# Antibody contacts on an archaeal acylphosphatase

The target was an acylphosphatase from Archaea, a small enzyme of the family that hydrolyses acyl phosphates. The binding site comprised two helical stretches and their adjoining loops, and the binder was an antibody Fv. All structures and outcomes were computed, and none was measured experimentally.

Target sequence: MPAVKITVHGIVQGVGYRALVAEIAKQFGIKGYIENMPDGSVEILAIGKKSKIEEFLKLINVDTKHGPQVHKIDSHAEEETDSYDTFEIS

Starting design: VH: QVQLQQSGADLVRPGASVKLSCTASGFTLDDYIMHWVKQRPEQGLEWIGRIIPDNGETKYAPKFQDKATLTADTSSNTAYLQLSSLTSEDTAVYYCGRYLKDESWGQGTTLTVSS VL: DIVMTQSQKLMSTSVGDRVSITCKASQIISMLVAWYQQKPGQSPKPLIYLENKRATGVPDRFTGSGSGTDFTLTINNVQSDDLADYFCLQAKEFPFTFGAGTKLELK

Here is the predicted structure of the unmutated complex.
């Protein structure tokens, strides 16, 4: 399965962002994980069909007055894997 | 042009089964998530379930778990809703839709269950 | 199941007005809220997804907002073409559930 490593910058920790992304991933059939990073960013491994990962990247780019505010998303391809059978919050 | 073409109106007897179809044009079905919705005037819109066409995974609302079966045929680009053991409560308009971004709905299929 | 309550069943307005249609969730939901427009004899048309993103082709006079349990669809500069039923939907958890709808009509 195609895999993409994603780094999300912004006001994305302590604001319900990981839970939101995990729900989007599960509804869209994306496997992998999401994890808060020490520098305040969020890391995501997204595993799935390339076209669905591309839509997932657009959907996680959210901005709300009282919750998550994404400022920047970086991504790069990773080695293909089938290591995950669900989407996990770490 | 993205379009979801649903099968025509159907009149069926109680106790029968019916299979409603939803054919996609302008996009490939297995690139999306497909949802089905029931609409009745007094009960509004009710989500039936969804299917992920590329692997066949389904989720159903509990009230439809023993009523509805969702399938997809990627070679014909068509999603199906099968309804079993029909009663008058199944009389409704049924919609298919692709989800989430660039959402599009079919025109609806009117199902009438009458003795 | 999450219950989505649209307390206003019917709203009367005039062309050019600003209208706010509300939807309240029975528990805290994140941004997984959508809004739909439906006219008689037609299928629902997507308006807003992810709480505040407009669907393709939807005019910018339609805006979505919310927090926690309270969500709002705002229509600025109401047009006669906006007279329809409006439904909210939560997509936070299965089963997805719709509000009962709000009918918008002219005075």
């Amino acid at each position: 399965m195609p895999a993409v490593k994603i780094t999300v910058h912004g006001i994305v920790q302590g604001v319900g962002y990981r839970a939101l992304v995990a729900e989007i991933a599960k509804q869209f059939g994306i496997k992998g994980y999401i994890e808060n990073m020490p520098d305040g960013s969020v890391e995501i491994l997204a595993i799935g069909k390339k076209s669905k990962i591309e839509e997932f990247l657009k959907l996680i780019n959210v901005d709300t007055k009282h919750g998550p505010q994404v400022h920047k998303i970086d991504s790069h391809a990773e080695e293909e894997t089938d290591s995950y059978d669900t989407f996990e919050i770490s | 042009q993205v379009q979801l073409q649903q099968s025509g109106a159907d009149l069926v007897r109680p106790g029968a089964s019916v299979k409603l179809s939803c054919t996609a044009s302008g996009f490939t079905l297995d690139d999306y998530i497909m949802h089905w919705v029931k609409q009745r005037p007094e009960q509004g819109l009710e989500w039936i379930g969804r299917i992920i066409p590329d692997n066949g995974e389904t989720k159903y609302a509990p009230k439809f778990q023993d009523k509805a079966t969702l399938t997809a045929d990627t070679s014909s680009n068509t999603a199906y809703l099968q309804l079993s053991s029909l009663t008058s409560e199944d009389t409704a308009v049924y919609y298919c839709g692709r989800y989430l971004k660039d959402e599009s709905w079919g025109q609806g299929t009117t199902l009438t269950v009458s003795s | 199941d999450i219950v989505m309550t649209q307390s206003q069943k019917l709203m009367s307005t005039s062309v050019g007005d600003r209208v706010s249609i509300t939807c309240k969730a029975s528990q805290i939901i994140s941004m997984l809220v959508a809004w739909y427009q439906q006219k008689p004899g037609q299928s629902p048309k997507p308006l807003i997804y992810l709480e505040n993103k407009r669907a393709t082709g939807v005019p910018d006079r339609f805006t979505g907002s919310g927090s926690g349990t309270d969500f709002t669809l705002t229509i600025n500069n109401v047009q006669s073409d906006d007279l329809a039923d409006y439904f909210c939907l939560q997509a936070k958890e299965f089963p997805f559930t719709f509000g009962a709808g709000t009918k918008l009509e002219l005075k």

Numbering runs sequentially along each chain rather than following an antibody scheme. Binder residues carry the prefix VH or VL, and unprefixed residues belong to the target.

The helices presented hydrophobic L20, F28 and L59 among polar residues such as Q27, K52, E55 and K58, while the loops supplied K49 and the segment from N61 to T64. Each mutant was compared with the incumbent, the best design up to that point.

## The CDR loops around L20, Q27 and K49

The first mutant combined VH E57P, at a residue that grazed K31, with VL S30T, at one that packed against L20. It ranked far worse. The model could not place it confidently on the target, leaving no contacts to explain the loss.

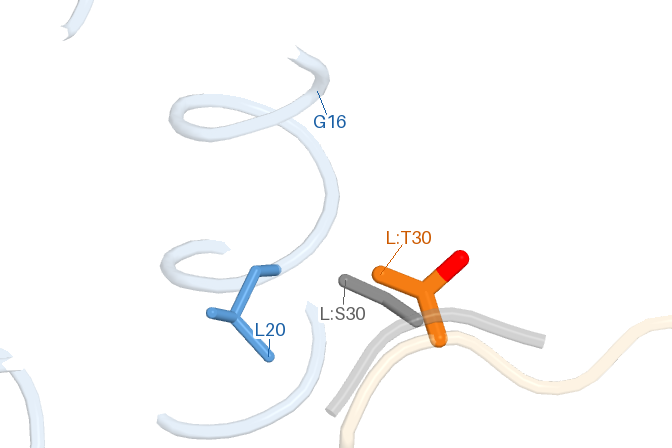
VL S30T near G16 and L20, with the old side chain in gray, the new one in orange and target residues in blue. Dashes in these pictures mark polar contacts in a single prediction; a bond that most other predictions lack is treated as absent in the text.

VH R50Q replaced an arginine at the fringe of K26 and Q27, while VL M31L replaced a methionine lying against L20, V62 and T64. Predicted affinity fell sharply. No reliable pose emerged, and the effects of the two replacements could not be separated.

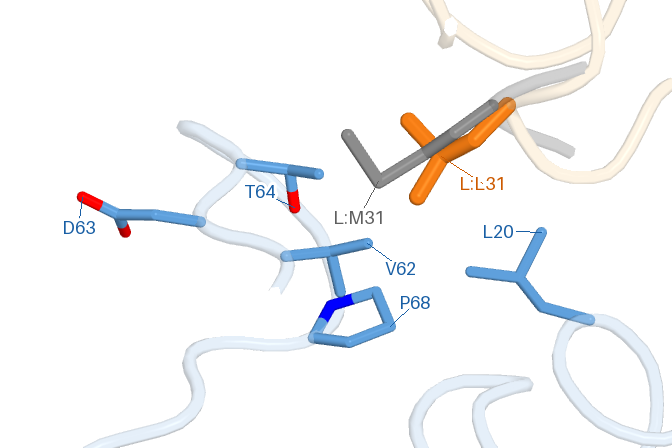
VL M31L beside L20, V62 and T64.

VH D30 held K49 through a salt bridge and a backbone hydrogen bond, and VL Y49, in the framework, brushed L59. With VH D30S and VL Y49N, the Fv was much less likely to bind, by the model. Its position was uncertain, but serine cannot form a salt bridge, which may have contributed.

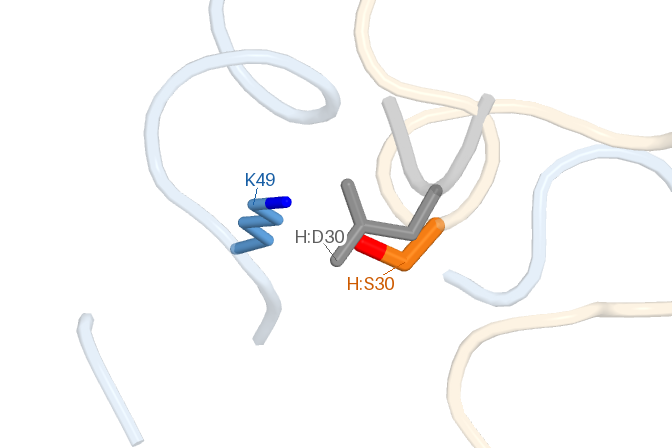
VH D30S near K49, with the mutant laid onto the earlier design's pose.

VL L50I and VL F96D altered residues that packed on L59 and Q27, respectively. The modelled interface deteriorated severely, and no dependable pose remained. Putting a charge in place of an aromatic packing surface was one plausible cause.

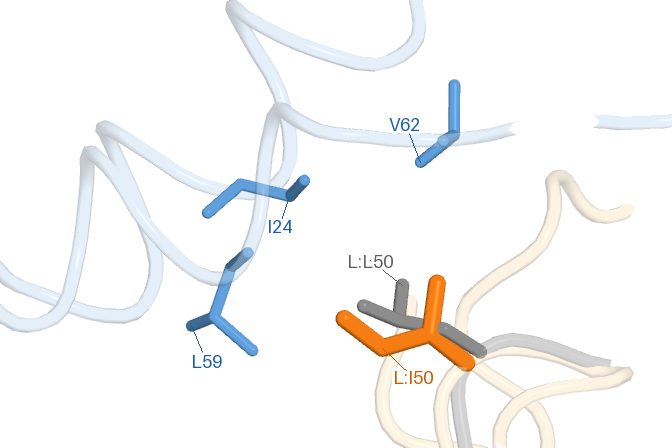
VL L50I beside I24, L59 and V62.

VH Y99S removed a ring in light contact with Q27 and F28, and VL M31S shortened the side chain covering L20, V62 and T64. Predicted affinity decreased greatly. The complex could not be modelled with confidence, perhaps because serines offered too little surface to these largely nonpolar patches.

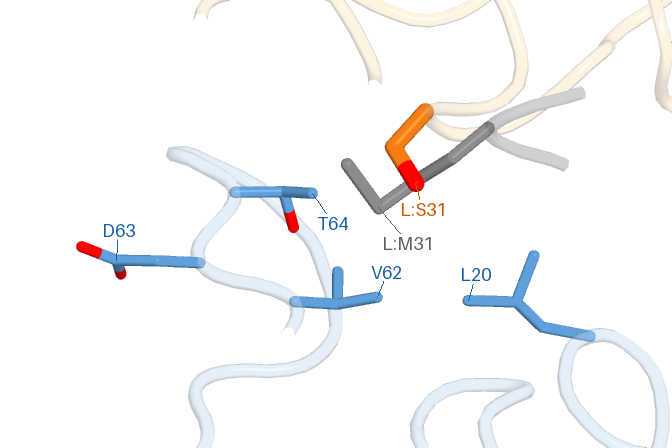
VL M31S near L20, V62 and T64.

VL M31L, at the same patch, was next paired with VL A91L, where the backbone hydrogen-bonded to Q27. This mutant ranked far below the incumbent. It lacked a credible pose, and crowding near Q27 was only a possible explanation.

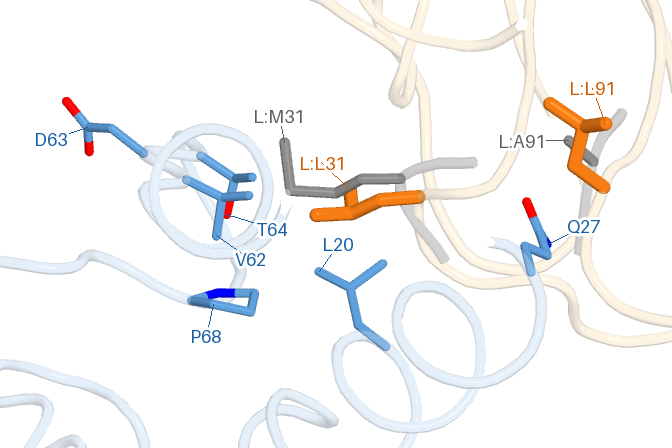
VL M31L and VL A91L with L20, Q27, V62 and T64.

VL A91I and VL F96Y changed both that backbone-bonded residue and the ring packed against Q27. Predicted affinity fell. The backbone bond survived, and VL Y96 kept the packing and added a hydrogen bond to Q27, but VH D31 lost its bond to S51. Extra bulk may have shifted the Fv enough for a local gain to cost a contact elsewhere.

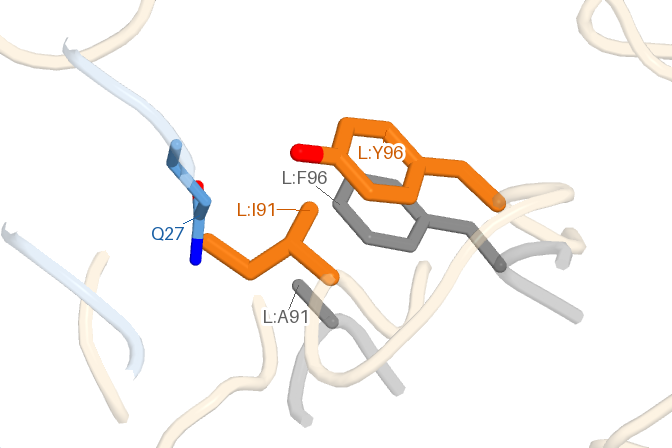
VL F96Y and VL A91I around Q27.

VH D31E lengthened the acid that paired with K49 and hydrogen-bonded to S51, while VL F94K replaced a ring that only skimmed Q27. By the model, binding became far less likely. No pose was well supported, so whether the acid's longer reach or the new positive charge mattered remained unknown.

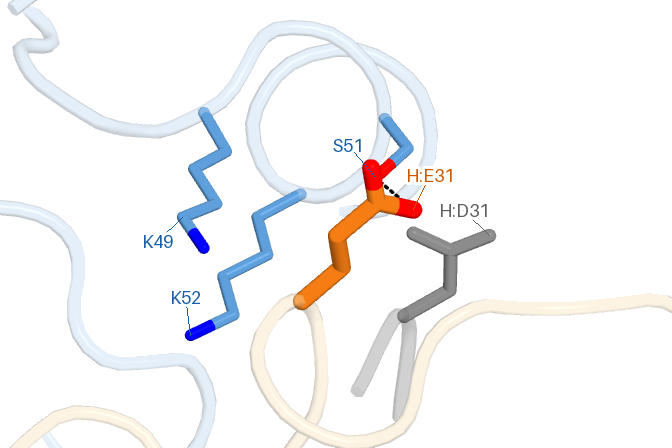
VH D31E near K49, S51 and K52.

VH D30L removed a salt-bridge partner of K49, and VL A91T added a branched side chain at the backbone contact with Q27. The ranking worsened greatly. The model found no convincing placement, a result compatible with a need for charge at the first site, little bulk at the second, or both.

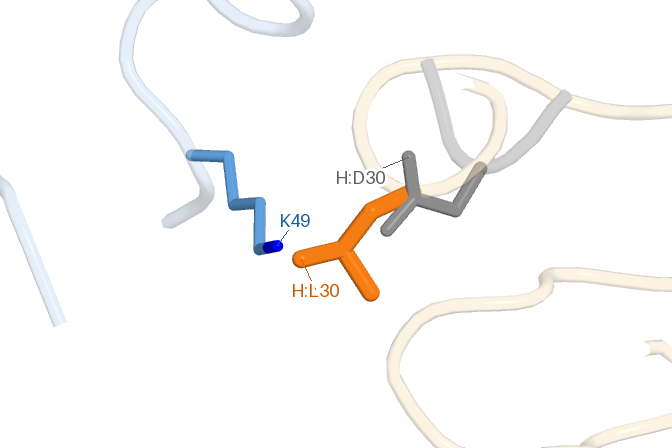
VH D30L beside K49.

## The contacts near F28, G29 and the N61–T64 loop

VH I52V trimmed a residue that lay at the edge of G29 and K52, and VL S30D placed an acid where serine had packed on L20. Predicted affinity dropped steeply. The binding geometry was unresolved, although a carboxylate would be a poor neighbour for leucine.

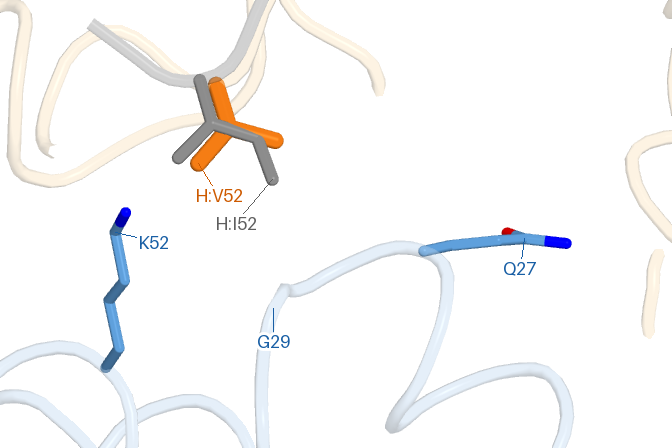
VH I52V near Q27, G29 and K52, with the mutant laid onto the earlier design's pose.

VH I33 rested against F28, and VL N52 hydrogen-bonded to the backbone of D63. The mutant carrying VH I33H and VL N52R ranked much worse. It yielded no trustworthy pose, though the more polar histidine may have suited F28 less well.

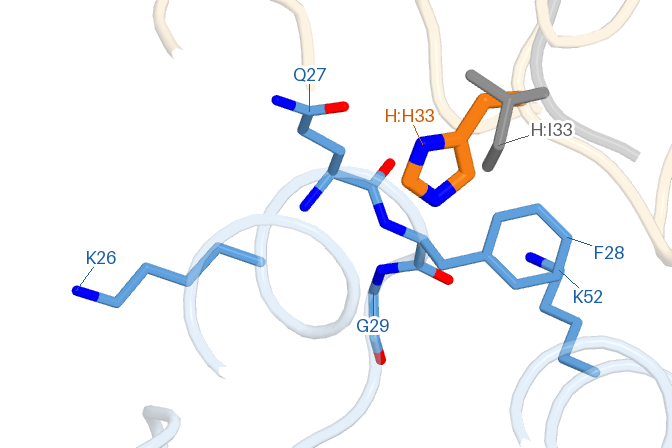
VH I33H near F28, with the mutant laid onto the earlier design's pose.

VH I52M changed the residue in marginal contact with G29 and K52, and VL N52Y changed the partner of the D63 backbone. The modelled interface improved, and this mutant became the incumbent. VH M52 packed on F28 and G29, VL Y52 retained the D63 bond while packing on T64, and VH D31 gained packing against S51. The flexible methionine probably reached surface that isoleucine could not, while tyrosine combined a polar group with a broad ring. Neither replacement was tested alone.

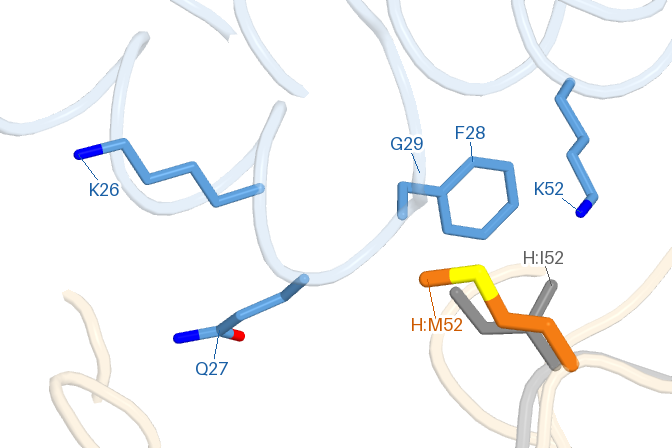
VH I52M beside F28, G29 and K52.

On this background, VH Y99F removed a hydroxyl from the ring bordering Q27 and F28, and VL K53F replaced a lysine hydrogen-bonded to the backbone of K58 and N61. Predicted affinity decreased markedly. No confident pose was obtained, possibly because both side chains had lost the ability to donate hydrogen bonds.

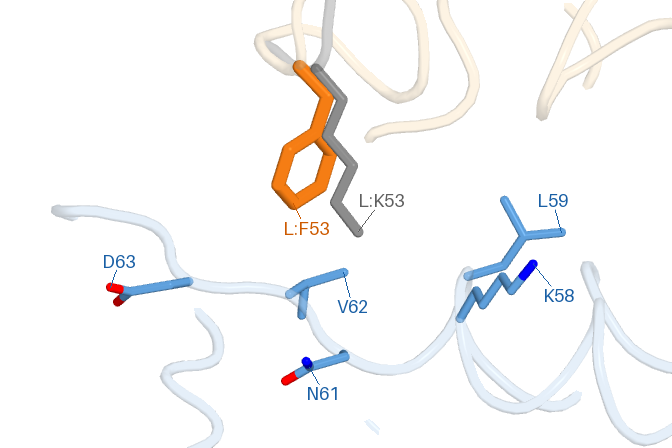
VL K53F near K58, L59 and N61.

## CDR-H3, CDR-L2 and their surroundings

In the incumbent, VH L100 packed on F28 and L59, and VL Y49 also lay against L59. With VH L100Q and VL Y49V, the mutant was less likely to bind, by the model. VH Q100 packed on F28 and E55 but no longer on L59, and VL V49 made no persistent contact. Reduced hydrophobic cover of L59 was the likely cost.

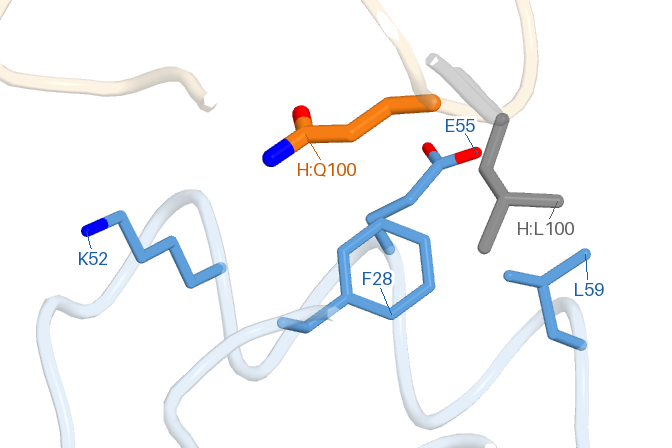
VH L100Q among F28, E55 and L59.

VH K101D reversed the charge of a residue packed against E55, and VL M31L again replaced the methionine over L20, V62 and T64. Predicted affinity rose, and both replacements were carried forward. VH D101 formed a salt bridge with K58 and a backbone hydrogen bond to E55, against which it still packed. These gains apparently outweighed the proximity of the two acids. VL L31 kept the methionine's contacts, suggesting that the earlier losses with this leucine reflected its partner replacements or the older background.

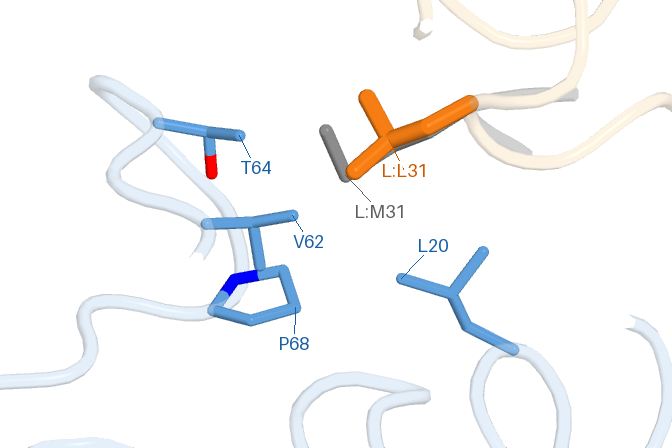
VL M31L against L20, V62 and T64.

VL Y52W enlarged the ring hydrogen-bonded to the D63 backbone, and VL A91Y enlarged the residue whose backbone bound Q27. The mutant ranked far worse than the new incumbent. It could not be positioned reliably, and either large ring might have been hard to accommodate.

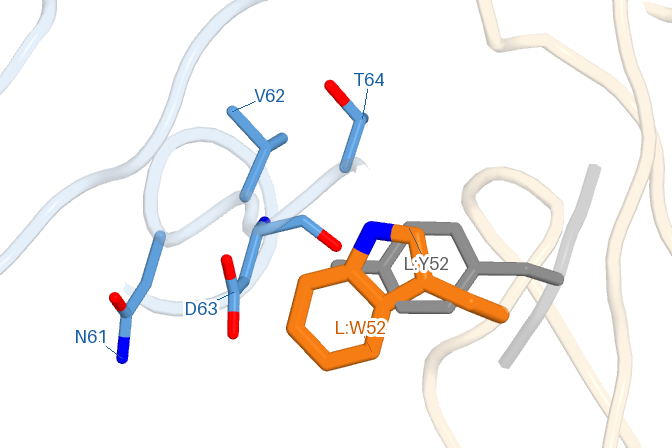
VL Y52W beside N61, V62, D63 and T64.

VL Y52W, at the D63 contact, was also combined with VH D30F, at the salt bridge to K49. The modelled interface deteriorated greatly. Again there was no secure pose. Tryptophan was common to both losses, but each time its partner altered a position implicated in other declines, so its own effect remained uncertain.

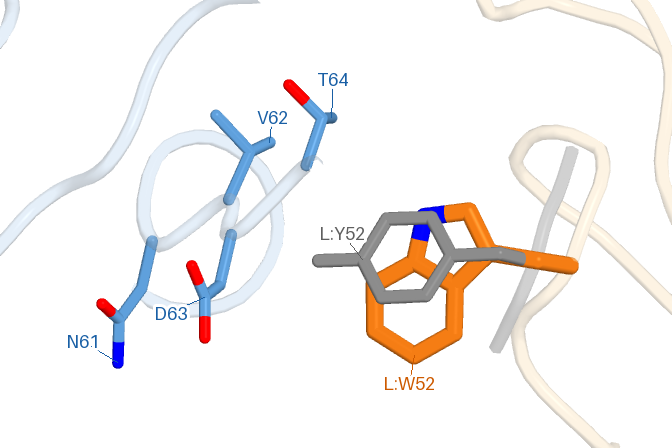
VL Y52W near the loop from N61 to T64.

VH L29I changed a residue with no lasting target contact, and VL K53R changed the lysine bonded to the N61 backbone. Predicted affinity was essentially unchanged, and the incumbent was retained. VH I29 stayed clear of the target, while VL R53 bonded to the backbone of both K58 and N61. Either basic side chain seemed able to serve as the donor.

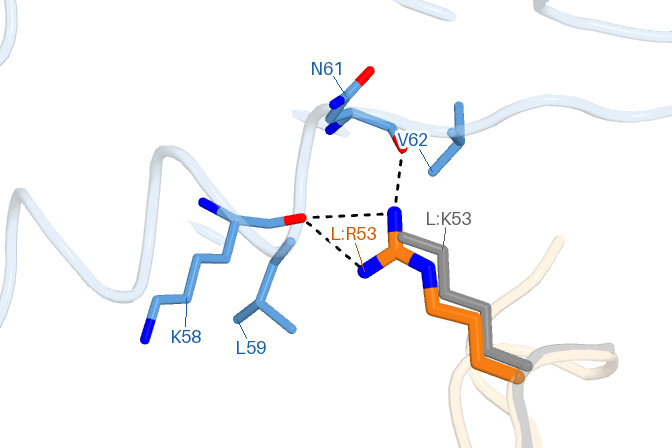
VL K53R beside K58 and N61.

## What the target asked of a binder

The best design carried VH I52M, VH K101D, VL M31L and VL N52Y. It ranked far better than the start, and its interface was predicted with moderate confidence.

Final design: VH: QVQLQQSGADLVRPGASVKLSCTASGFTLDDYIMHWVKQRPEQGLEWIGRIMPDNGETKYAPKFQDKATLTADTSSNTAYLQLSSLTSEDTAVYYCGRYLDDESWGQGTTLTVSS VL: DIVMTQSQKLMSTSVGDRVSITCKASQIISLLVAWYQQKPGQSPKPLIYLEYKRATGVPDRFTGSGSGTDFTLTINNVQSDDLADYFCLQAKEFPFTFGAGTKLELK

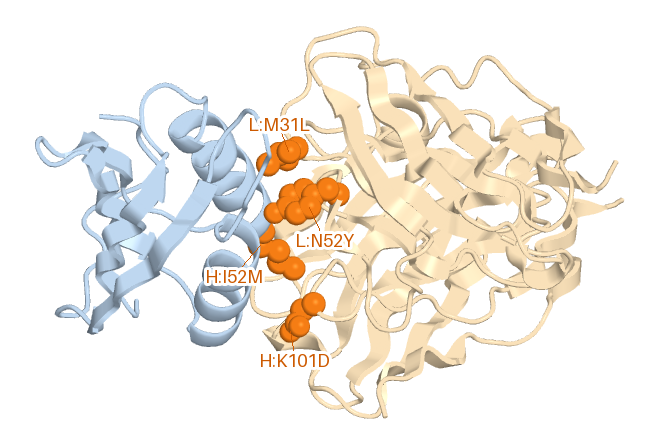
The final complex, with the target in pale blue, the binder in pale orange and the side chains changed from the start as orange spheres.

The predictions favored acids facing the target's lysines: VH D30 and VH D31 at K49, VH D54 at K52, and VH D101 at K58. They also favored nonpolar cover from VH I33 and VH M52 on F28, VH L100 on F28 and L59, VL Y49 and VL L50 on L59, and VL L31 and VL L32 on L20. Q27 was best served by a hydrogen bond from VH Y99, the backbone of the small VL A91, and the ring of VL F96. The backbone of the target loop suited hydrogen-bonding side chains, with VL Y52 at D63 and VL K53, or arginine in its place, at N61.

The predictions argued against removing the acid at VH D30, enlarging VL A91, using tryptophan at VL Y52, or putting smaller or more polar side chains over the hydrophobic patches. Because replacements were always tested in pairs, these preferences remained inferences rather than isolated effects.